The target was a DUF4160 domain-containing protein from Desulfovibrionaceae.

Target sequence: MGTIKRFGKVRLAVFGGEHGRAHFHLAGPGFQCSLDLETLEMLASDAPPAVLRQVREWARANHDVIMAAWEEWNE

Starting nanobody, numbered sequentially along the chain: QVQLVESGGGLVQAGGSLRLSCAASGSGVEKYAIGWYRQAPGKQRDFLAVIFASGRTAYADSVKGRFTISRDNAKNTAYLQMNSLKVEDTAVYYCAAASRESQDFGYWGQGTQVTVSS

Co-folded model of the target and the binder:
Amino acid sequence: MGTIKRFGKVRLAVFGGEHGRAHFHLAGPGFQCSLDLETLEMLASDAPPAVLRQVREWARANHDVIMAAWEEWNE
Amino acid sequence: QVQLVESGGGLVQAGGSLRLSCAASGSGVEKYAIGWYRQAPGKQRDFLAVIFASGRTAYADSVKGRFTISRDNAKNTAYLQMNSLKVEDTAVYYCAAASRESQDFGYWGQGTQVTVSS
Repeated sequence: MGTIKRFGKVRLAVFGGEHGRAHFHLAGPGFQCSLDLETLEMLASDAPPAVLRQVREWARANHDVIMAAWEEWNE
Repeated sequence: QVQLVESGGGLVQAGGSLRLSCAASGSGVEKYAIGWYRQAPGKQRDFLAVIFASGRTAYADSVKGRFTISRDNAKNTAYLQMNSLKVEDTAVYYCAAASRESQDFGYWGQGTQVTVSS
């Protein structure tokens, strides 16, 4: 699991060996989820709303970093 | 295991340039992504740039057009060329290494100070 950014105890990671639309994963105390990179909608599971707000803000500003990691490890 | 050593920091006037180096050693270092981060006093460590094993790069918006990351796999070294430096670029600069298998950027250097004076 390639962690790209931490938000306190929460990790934003891009996994290798995946397929489909580009997406990334969050892991934190008591939750794990995945988000679509282009829409930032949750694909699976749930996360605390404050975490989602912080993550979405960062992911929007740093879309190219997440996409580059996706492309490097999944294409 | 991977070890990272930063160098090239120092004092520079606003508008100037510096080139930072990240020397990596250890098994399989050529397969690692190398990233640069910085931390100003009282702030969280911020992402700046990354270069992947393929040579693919990405930059934070705050440094696009001013900073360029590159790597020389023969020397196991990554570089951060910093141009048009501003006082707000003053920070400790860290390099970090990660692979697709890492839980985070799992290997970090000790940091090198960059100070930009007006």

All structures, and every verdict on whether an edit raised, lowered or preserved binding, were computed rather than measured.

The first mutant carried S102K in the binder's CDR3, where the serine formed a backbone-to-backbone hydrogen bond with target M1. The edit was predicted to be neutral for binding, so the starting design remained the template. Lysine kept the same bond, and binder Q103 added one to target T3. A backbone bond asks little of the side chain, which may explain the tolerance.

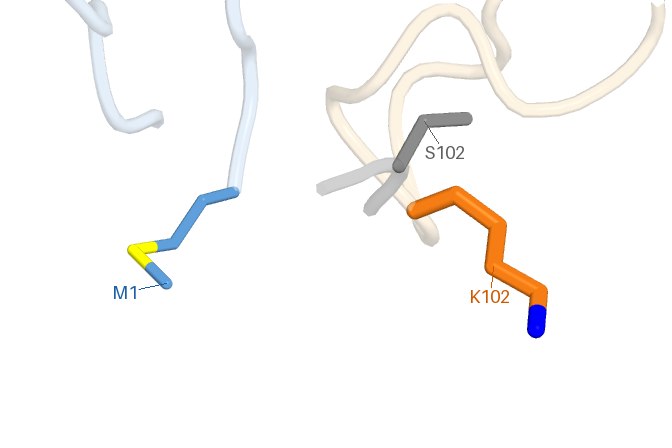
S102K near target M1, with the old side chain in gray, the new one in orange and target residues in blue. Only one of the repeated predictions is pictured each time, with dashes for its possible hydrogen bonds; the text goes by what most predictions agree on, which may be fewer bonds.

F52A+T57K+S102V changed that serine and two CDR2 residues: F52, which lay against target A68, A69, E72 and W73, and T57, which had no lasting contact. Built from the template, this mutant was predicted to be a much weaker binder. It could not be placed confidently on the target. Removing a ring from a largely nonpolar helix face was a plausible cause, though the edits were not separated.

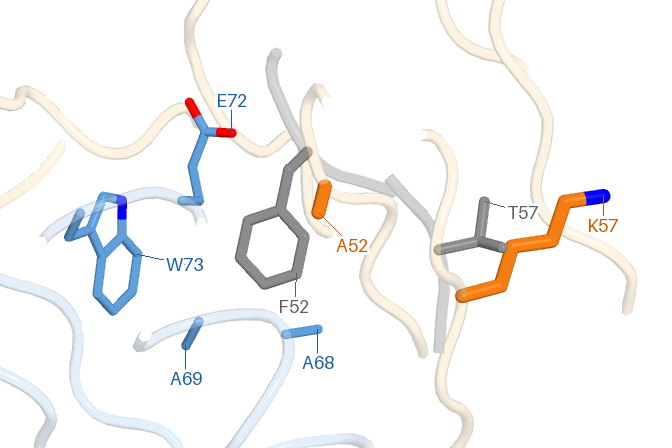
F52A and T57K with target A68, A69, E72 and W73.

A58L enlarged a CDR2 alanine that rested on target V65. Checked in silico, it looked like a downgrade. No reliable binding pose emerged, and the inference was that leucine needed more room than this spot against the helix offered.

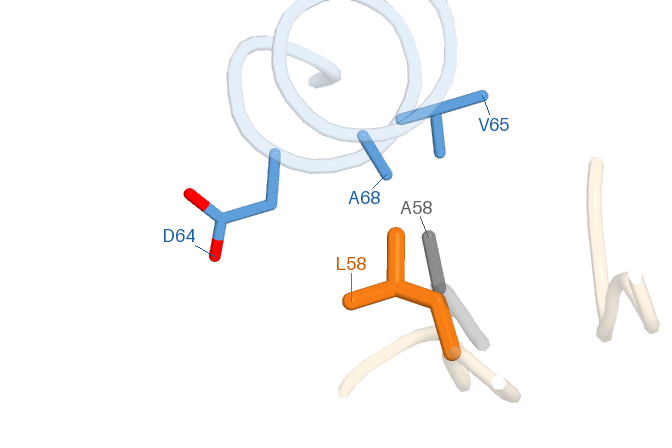
A58L with target D64, V65 and A68.

Next came A53V+Q103I+D104G. Binder A53 grazed target E72, Q103 hydrogen-bonded through its backbone to target M1 and T3, and D104 touched T3 and formed a salt bridge with target R6. With these edits, predicted binding was far poorer. The pose became uncertain. Glycine could not keep the salt bridge and may have loosened CDR3, but either other edit could have contributed.

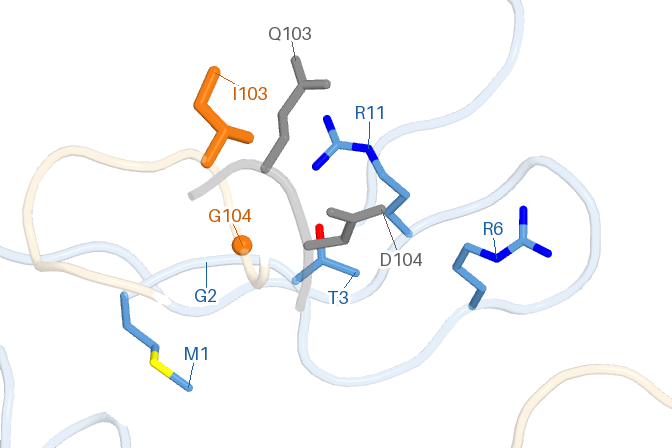
Q103I and D104G with target M1, G2, T3, R6 and R11.

S54K+R56N+D104N replaced three polar binder residues. S54 hydrogen-bonded to target E72, R56 lay on target A68 and paired with E71 and E72, and D104 paired with target R6. Predicted affinity went down. There was no trustworthy pose to inspect, but asparagine has no charge, so the salt bridges at both ends of the interface were presumably forfeited.

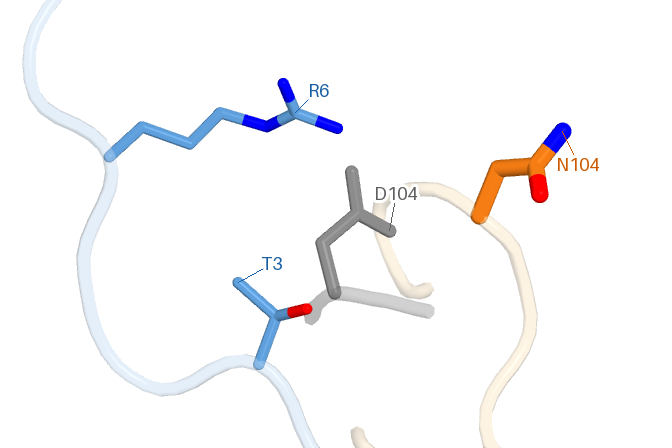
D104N, with the mutant laid onto the earlier design's pose, near target T3 and R6.

A53W put a large ring in place of the CDR2 alanine that only brushed target E72. It was expected to strengthen the complex, and it became the template. The tryptophan hydrogen-bonded to E72 and settled against both E72 and target W73, while binder A33 and F47 gained contact with target W73 and M1, respectively. That added surface apparently outweighed the loss of bonds to E72 from binder R56 and the backbone of S54.

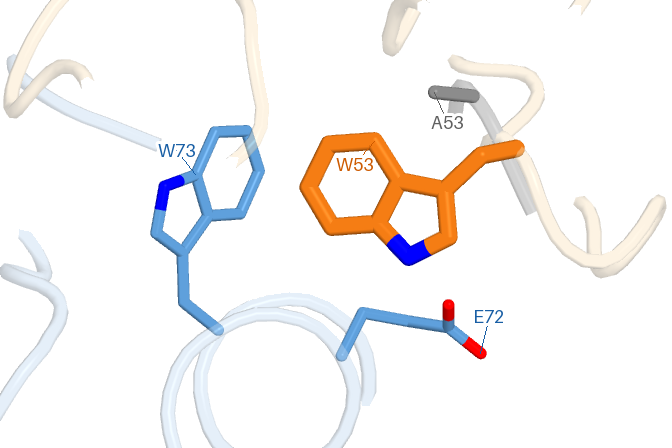
A53W with target E72 and W73.

In F52Y+Y59L+R100K, binder F52 covered the helix patch of target A68, A69, E72 and W73. Binder Y59 skimmed target V65, and R100 had a backbone hydrogen bond to W73. The combination was predicted to be favorable and was carried forward. Y52 covered the same patch, L59 and K100 touched the target only lightly, and binder Q103 now leaned on W73. With other contacts lost, the interface offered no clear explanation, and no single edit could take the credit.

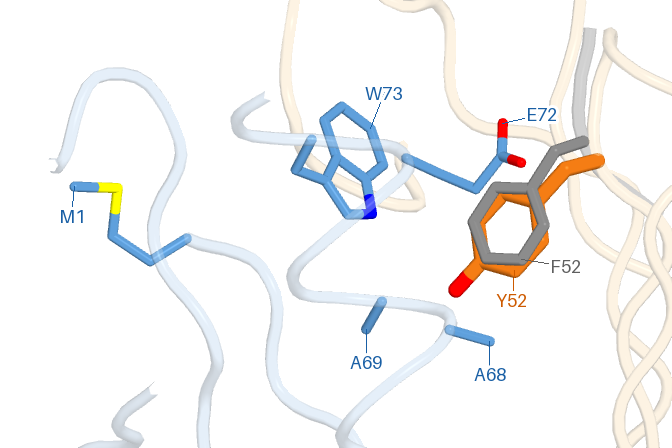
F52Y with target M1, A68, A69, E72 and W73.

S54Y+R56K+Q103R was built from this new template. Binder S54 bonded to target E72, R56 paired with target E71, and Q103 bonded to target G2 and G16 while resting on W73. The mutant was modelled as a far weaker binder. Y54 made no stable contact and R103 lost the hydrogen bond to G16, although K56 formed salt bridges with both glutamates. The missing hydrogen bonds seemed the likelier cost.

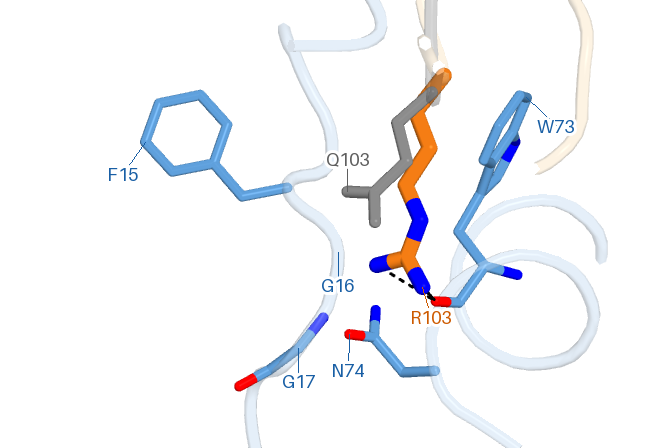
Q103R with target F15, G16, G17, W73 and N74.

Y52P+W53V+S54Y rewrote a stretch of CDR2 in which Y52 covered the helix patch, W53 contacted target E72 and W73, and S54 bonded to E72. In silico, it looked like a major downgrade. The model found no convincing pose. Two rings and the serine had gone at once, and proline may also have distorted the loop.

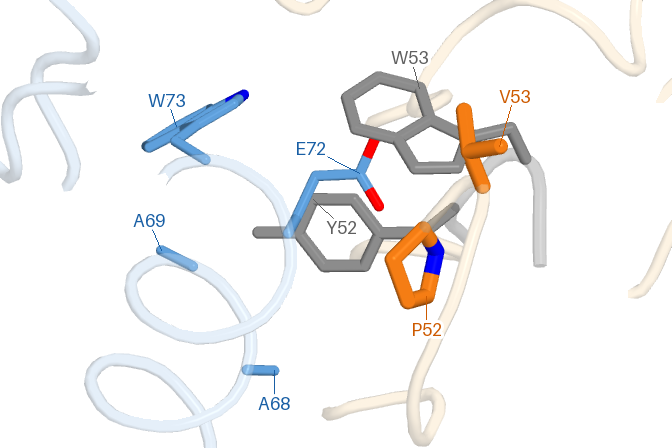
Y52P and W53V with target A68, A69, E72 and W73.

Y52M+W53Y+L59A changed the same two rings, both touching target E72 and W73, along with binder L59, which lightly met target N62 and V65. Binding was predicted to be much poorer. Again the placement was unreliable. Flexible methionine may have been a poor substitute for a flat ring, although its effect was not isolated.

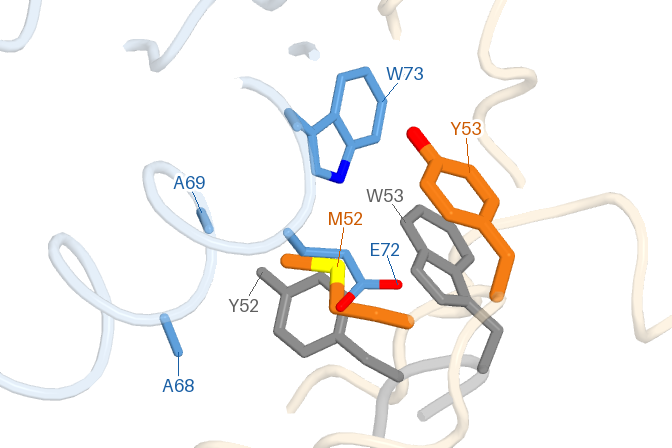
Y52M and W53Y with target A68, A69, E72 and W73.

Y52F+S54F+D104Y restored the original ring over the helix patch, and replaced both the serine bonded to target E72 and the aspartate now resting on target M1. Predicted affinity fell. F52 kept most of the patch but not A69, F54 held no contact, and Y104 only grazed target M1 and G2. Since phenylalanine had served at 52 before, suspicion fell mainly on the other two edits.

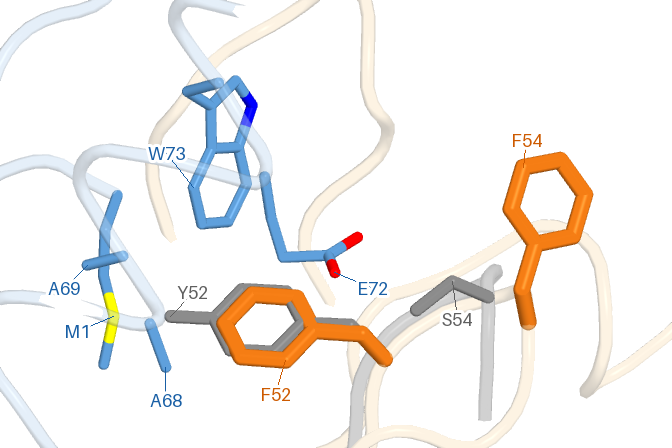
Y52F and S54F with target M1, A68, A69, E72 and W73.

S54R+R56D+A58G altered the binder residues that bonded to target E72, paired with E71 and rested on V65, respectively. It was expected to weaken the complex greatly. No dependable pose was found. Aspartate at 56 would have faced two glutamates, making repulsion a reasonable guess, and glycine left no side chain to meet V65.

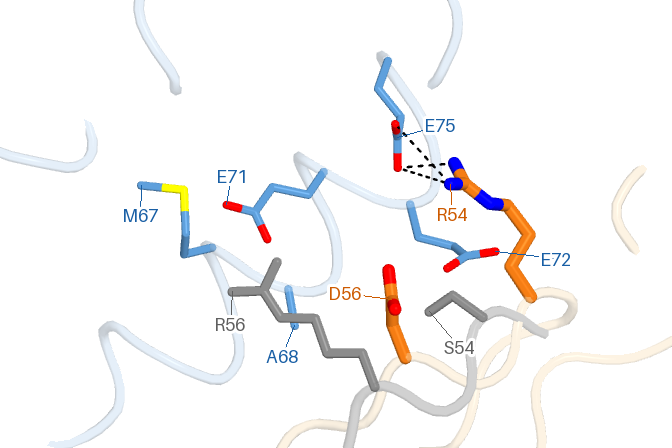
R56D and S54R with target M67, A68, E71, E72 and E75.

W53S removed the tryptophan that bonded to target E72 and lay against W73. The edit was predicted to favor binding, and the mutant became the template. Serine hardly reached E72, but in the binder framework Y37 bonded to the backbone of target I4 and D46 met target K5. Tryptophan and then serine had each helped, so size alone was no explanation. Perhaps the smaller residue let this template seat differently.

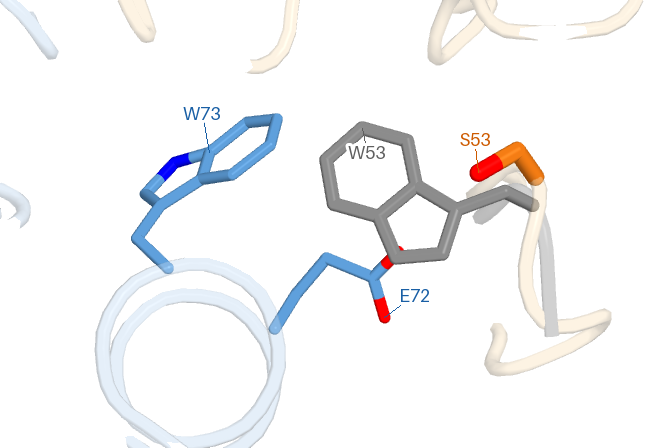
W53S with target E72 and W73.

A98V+F105D+G106D edited a loosely engaged part of CDR3. Binder A98 just reached target W73, F105 just reached target T3, and G106 had no consistent contact. The mutant was predicted to be the stronger binder and took over as the template. V98 packed against target G2 and T3, D106 lay on M1 and hydrogen-bonded to T3, and D105 only brushed M1. Binder Y37 and F47 also gained packing on target I4 and W58, respectively. A closer hold on the target's N-terminus probably helped, though the credit belonged to the set.

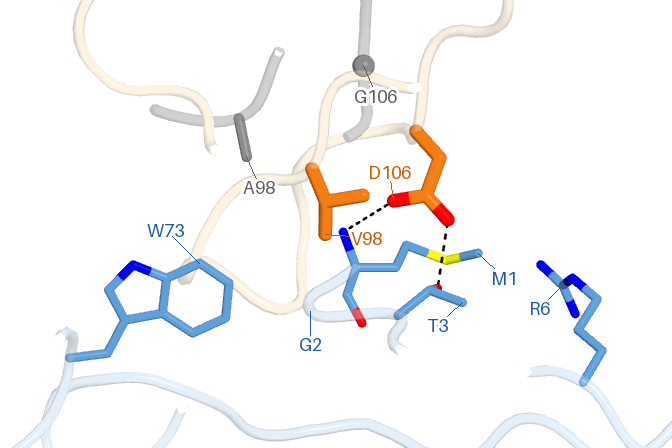
A98V and G106D with target M1, G2, T3, R6 and W73.

Y52W enlarged the binder ring lying over target A68, A69, E72 and W73. Computationally, it looked like a step down. Tryptophan touched the same residues, but E72 lost its salt bridge with binder R56 and its hydrogen bond to the backbone of binder S54. The bigger ring may have nudged its neighbors out of position.

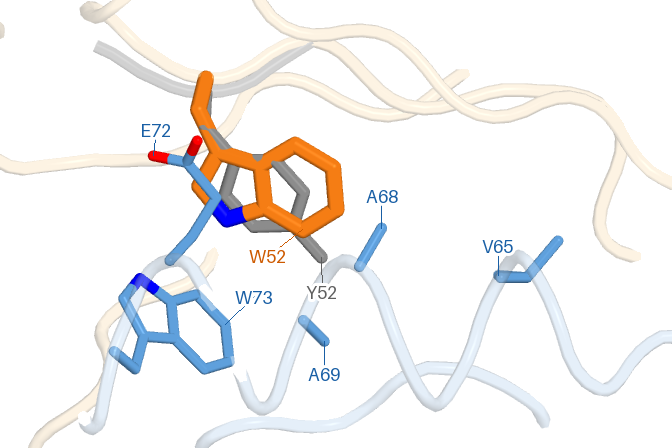
Y52W with target V65, A68, A69, E72 and W73.

A33F changed a CDR1 alanine at the edge of contact with target W73. With this edit, modelled binding was far poorer. The mutant had no confident placement, which suggested that a phenyl ring crowded the space beside W73.

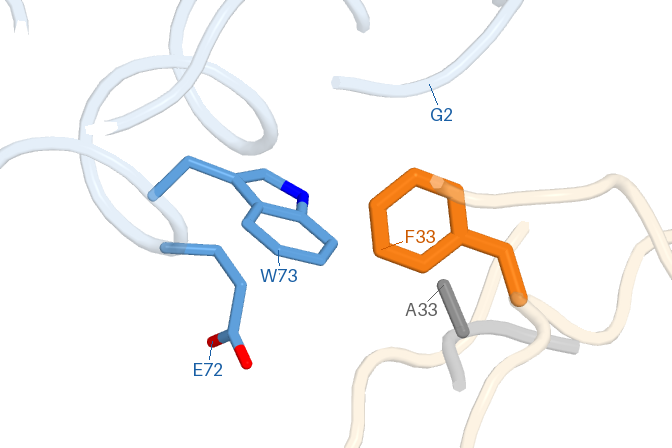
A33F with target G2, E72 and W73.

Y52T put a small, branched residue in place of the tyrosine covering the helix patch. Predicted affinity dropped sharply. No credible pose remained. As a lone edit, it supported what the earlier combinations had only suggested: this patch seemed to need the broad face of a ring.

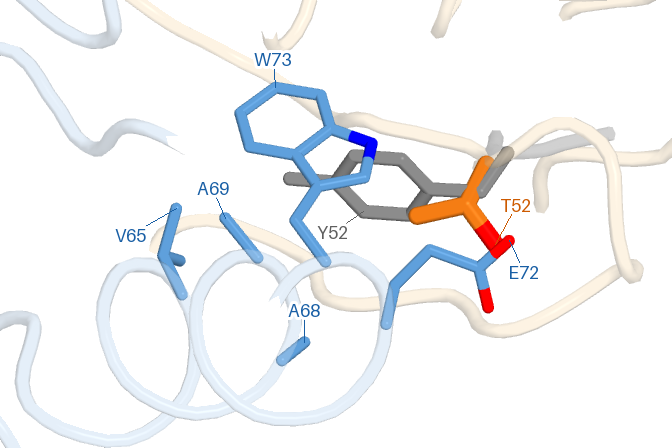
Y52T with target V65, A68, A69, E72 and W73.

In R56K+S99L+D106E, binder R56 paired with target E71 and E72, S99 shared a backbone hydrogen bond with target G2, and D106 held target M1 and T3. The edits were expected to weaken the complex substantially. K56 kept its salt bridge to E71 but not to E72, L99 lost the G2 bond, and E106 barely reached M1. Binder V98 also slipped off G2. Preserving the charges was apparently not enough when the geometry changed.

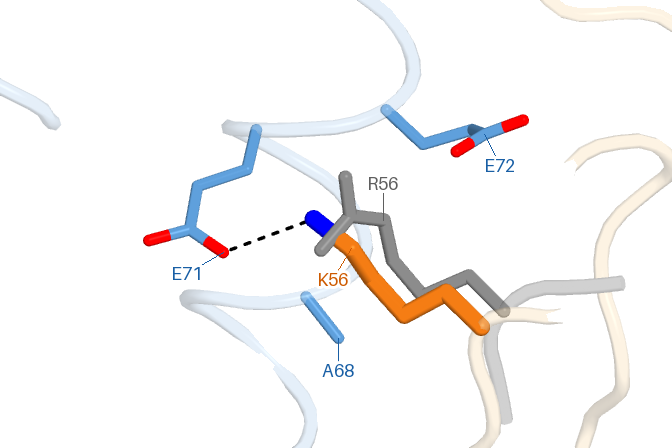
R56K with target A68, E71 and E72.

S102Y replaced a CDR3 serine that by then rested on target F15. It was predicted to be neutral, and the template stayed as it was. Tyrosine also rested on F15, and, as with lysine earlier, the position seemed to tolerate a larger side chain without profiting from it.

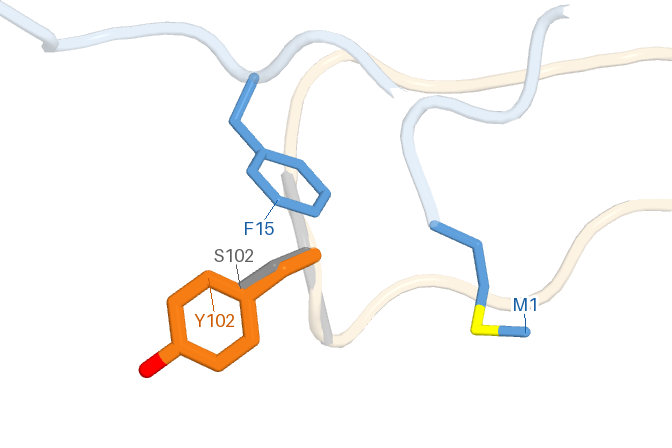
S102Y with target M1 and F15.

The best design overall carried F52Y+A53S+Y59L+A98V+R100K+F105D+G106D. It was predicted to bind far better than the starting nanobody, with a confidently modelled interface.

Final sequence: QVQLVESGGGLVQAGGSLRLSCAASGSGVEKYAIGWYRQAPGKQRDFLAVIYSSGRTALADSVKGRFTISRDNAKNTAYLQMNSLKVEDTAVYYCAAVSKESQDDDYWGQGTQVTVSS

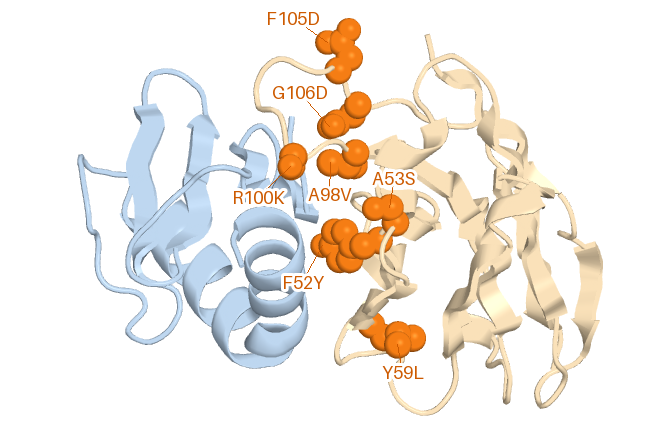
The final complex, with the target in pale blue, the binder in pale orange and the side chains that differ from the start as orange spheres.

Against this target, the predictions favored a binder that held both the C-terminal helix and the N-terminal segment. On the helix, they favored tyrosine or phenylalanine at binder position 52, covering target A68, A69, E72 and W73. Tryptophan there was predicted to be worse, and threonine much worse. Beside it, binder S54 and R56 supplied hydrogen bonds and positive charge for target E71 and E72. Every mutant that replaced either fared worse, though always with other edits present.

At the N-terminus, the favored arrangement was a compact hydrophobic V98 against target G2 and T3, a short polar D106 bonding to T3, and backbone bonds from binder S99 and D104. Binder K100 met target G16 and W73. The framework contributed too, with the rings of Y37 on target I4 and F47 on target W58 and V65, and salt bridges from D46 to target K5 and from K64 to target D64.

Binder positions 102 and 53 accepted both small and large residues, with serine favored at 53 in the later designs. The predictions argued against adding bulk at 33 or 58, where alanine sat near target W73 and V65, and against giving up the ring at 52.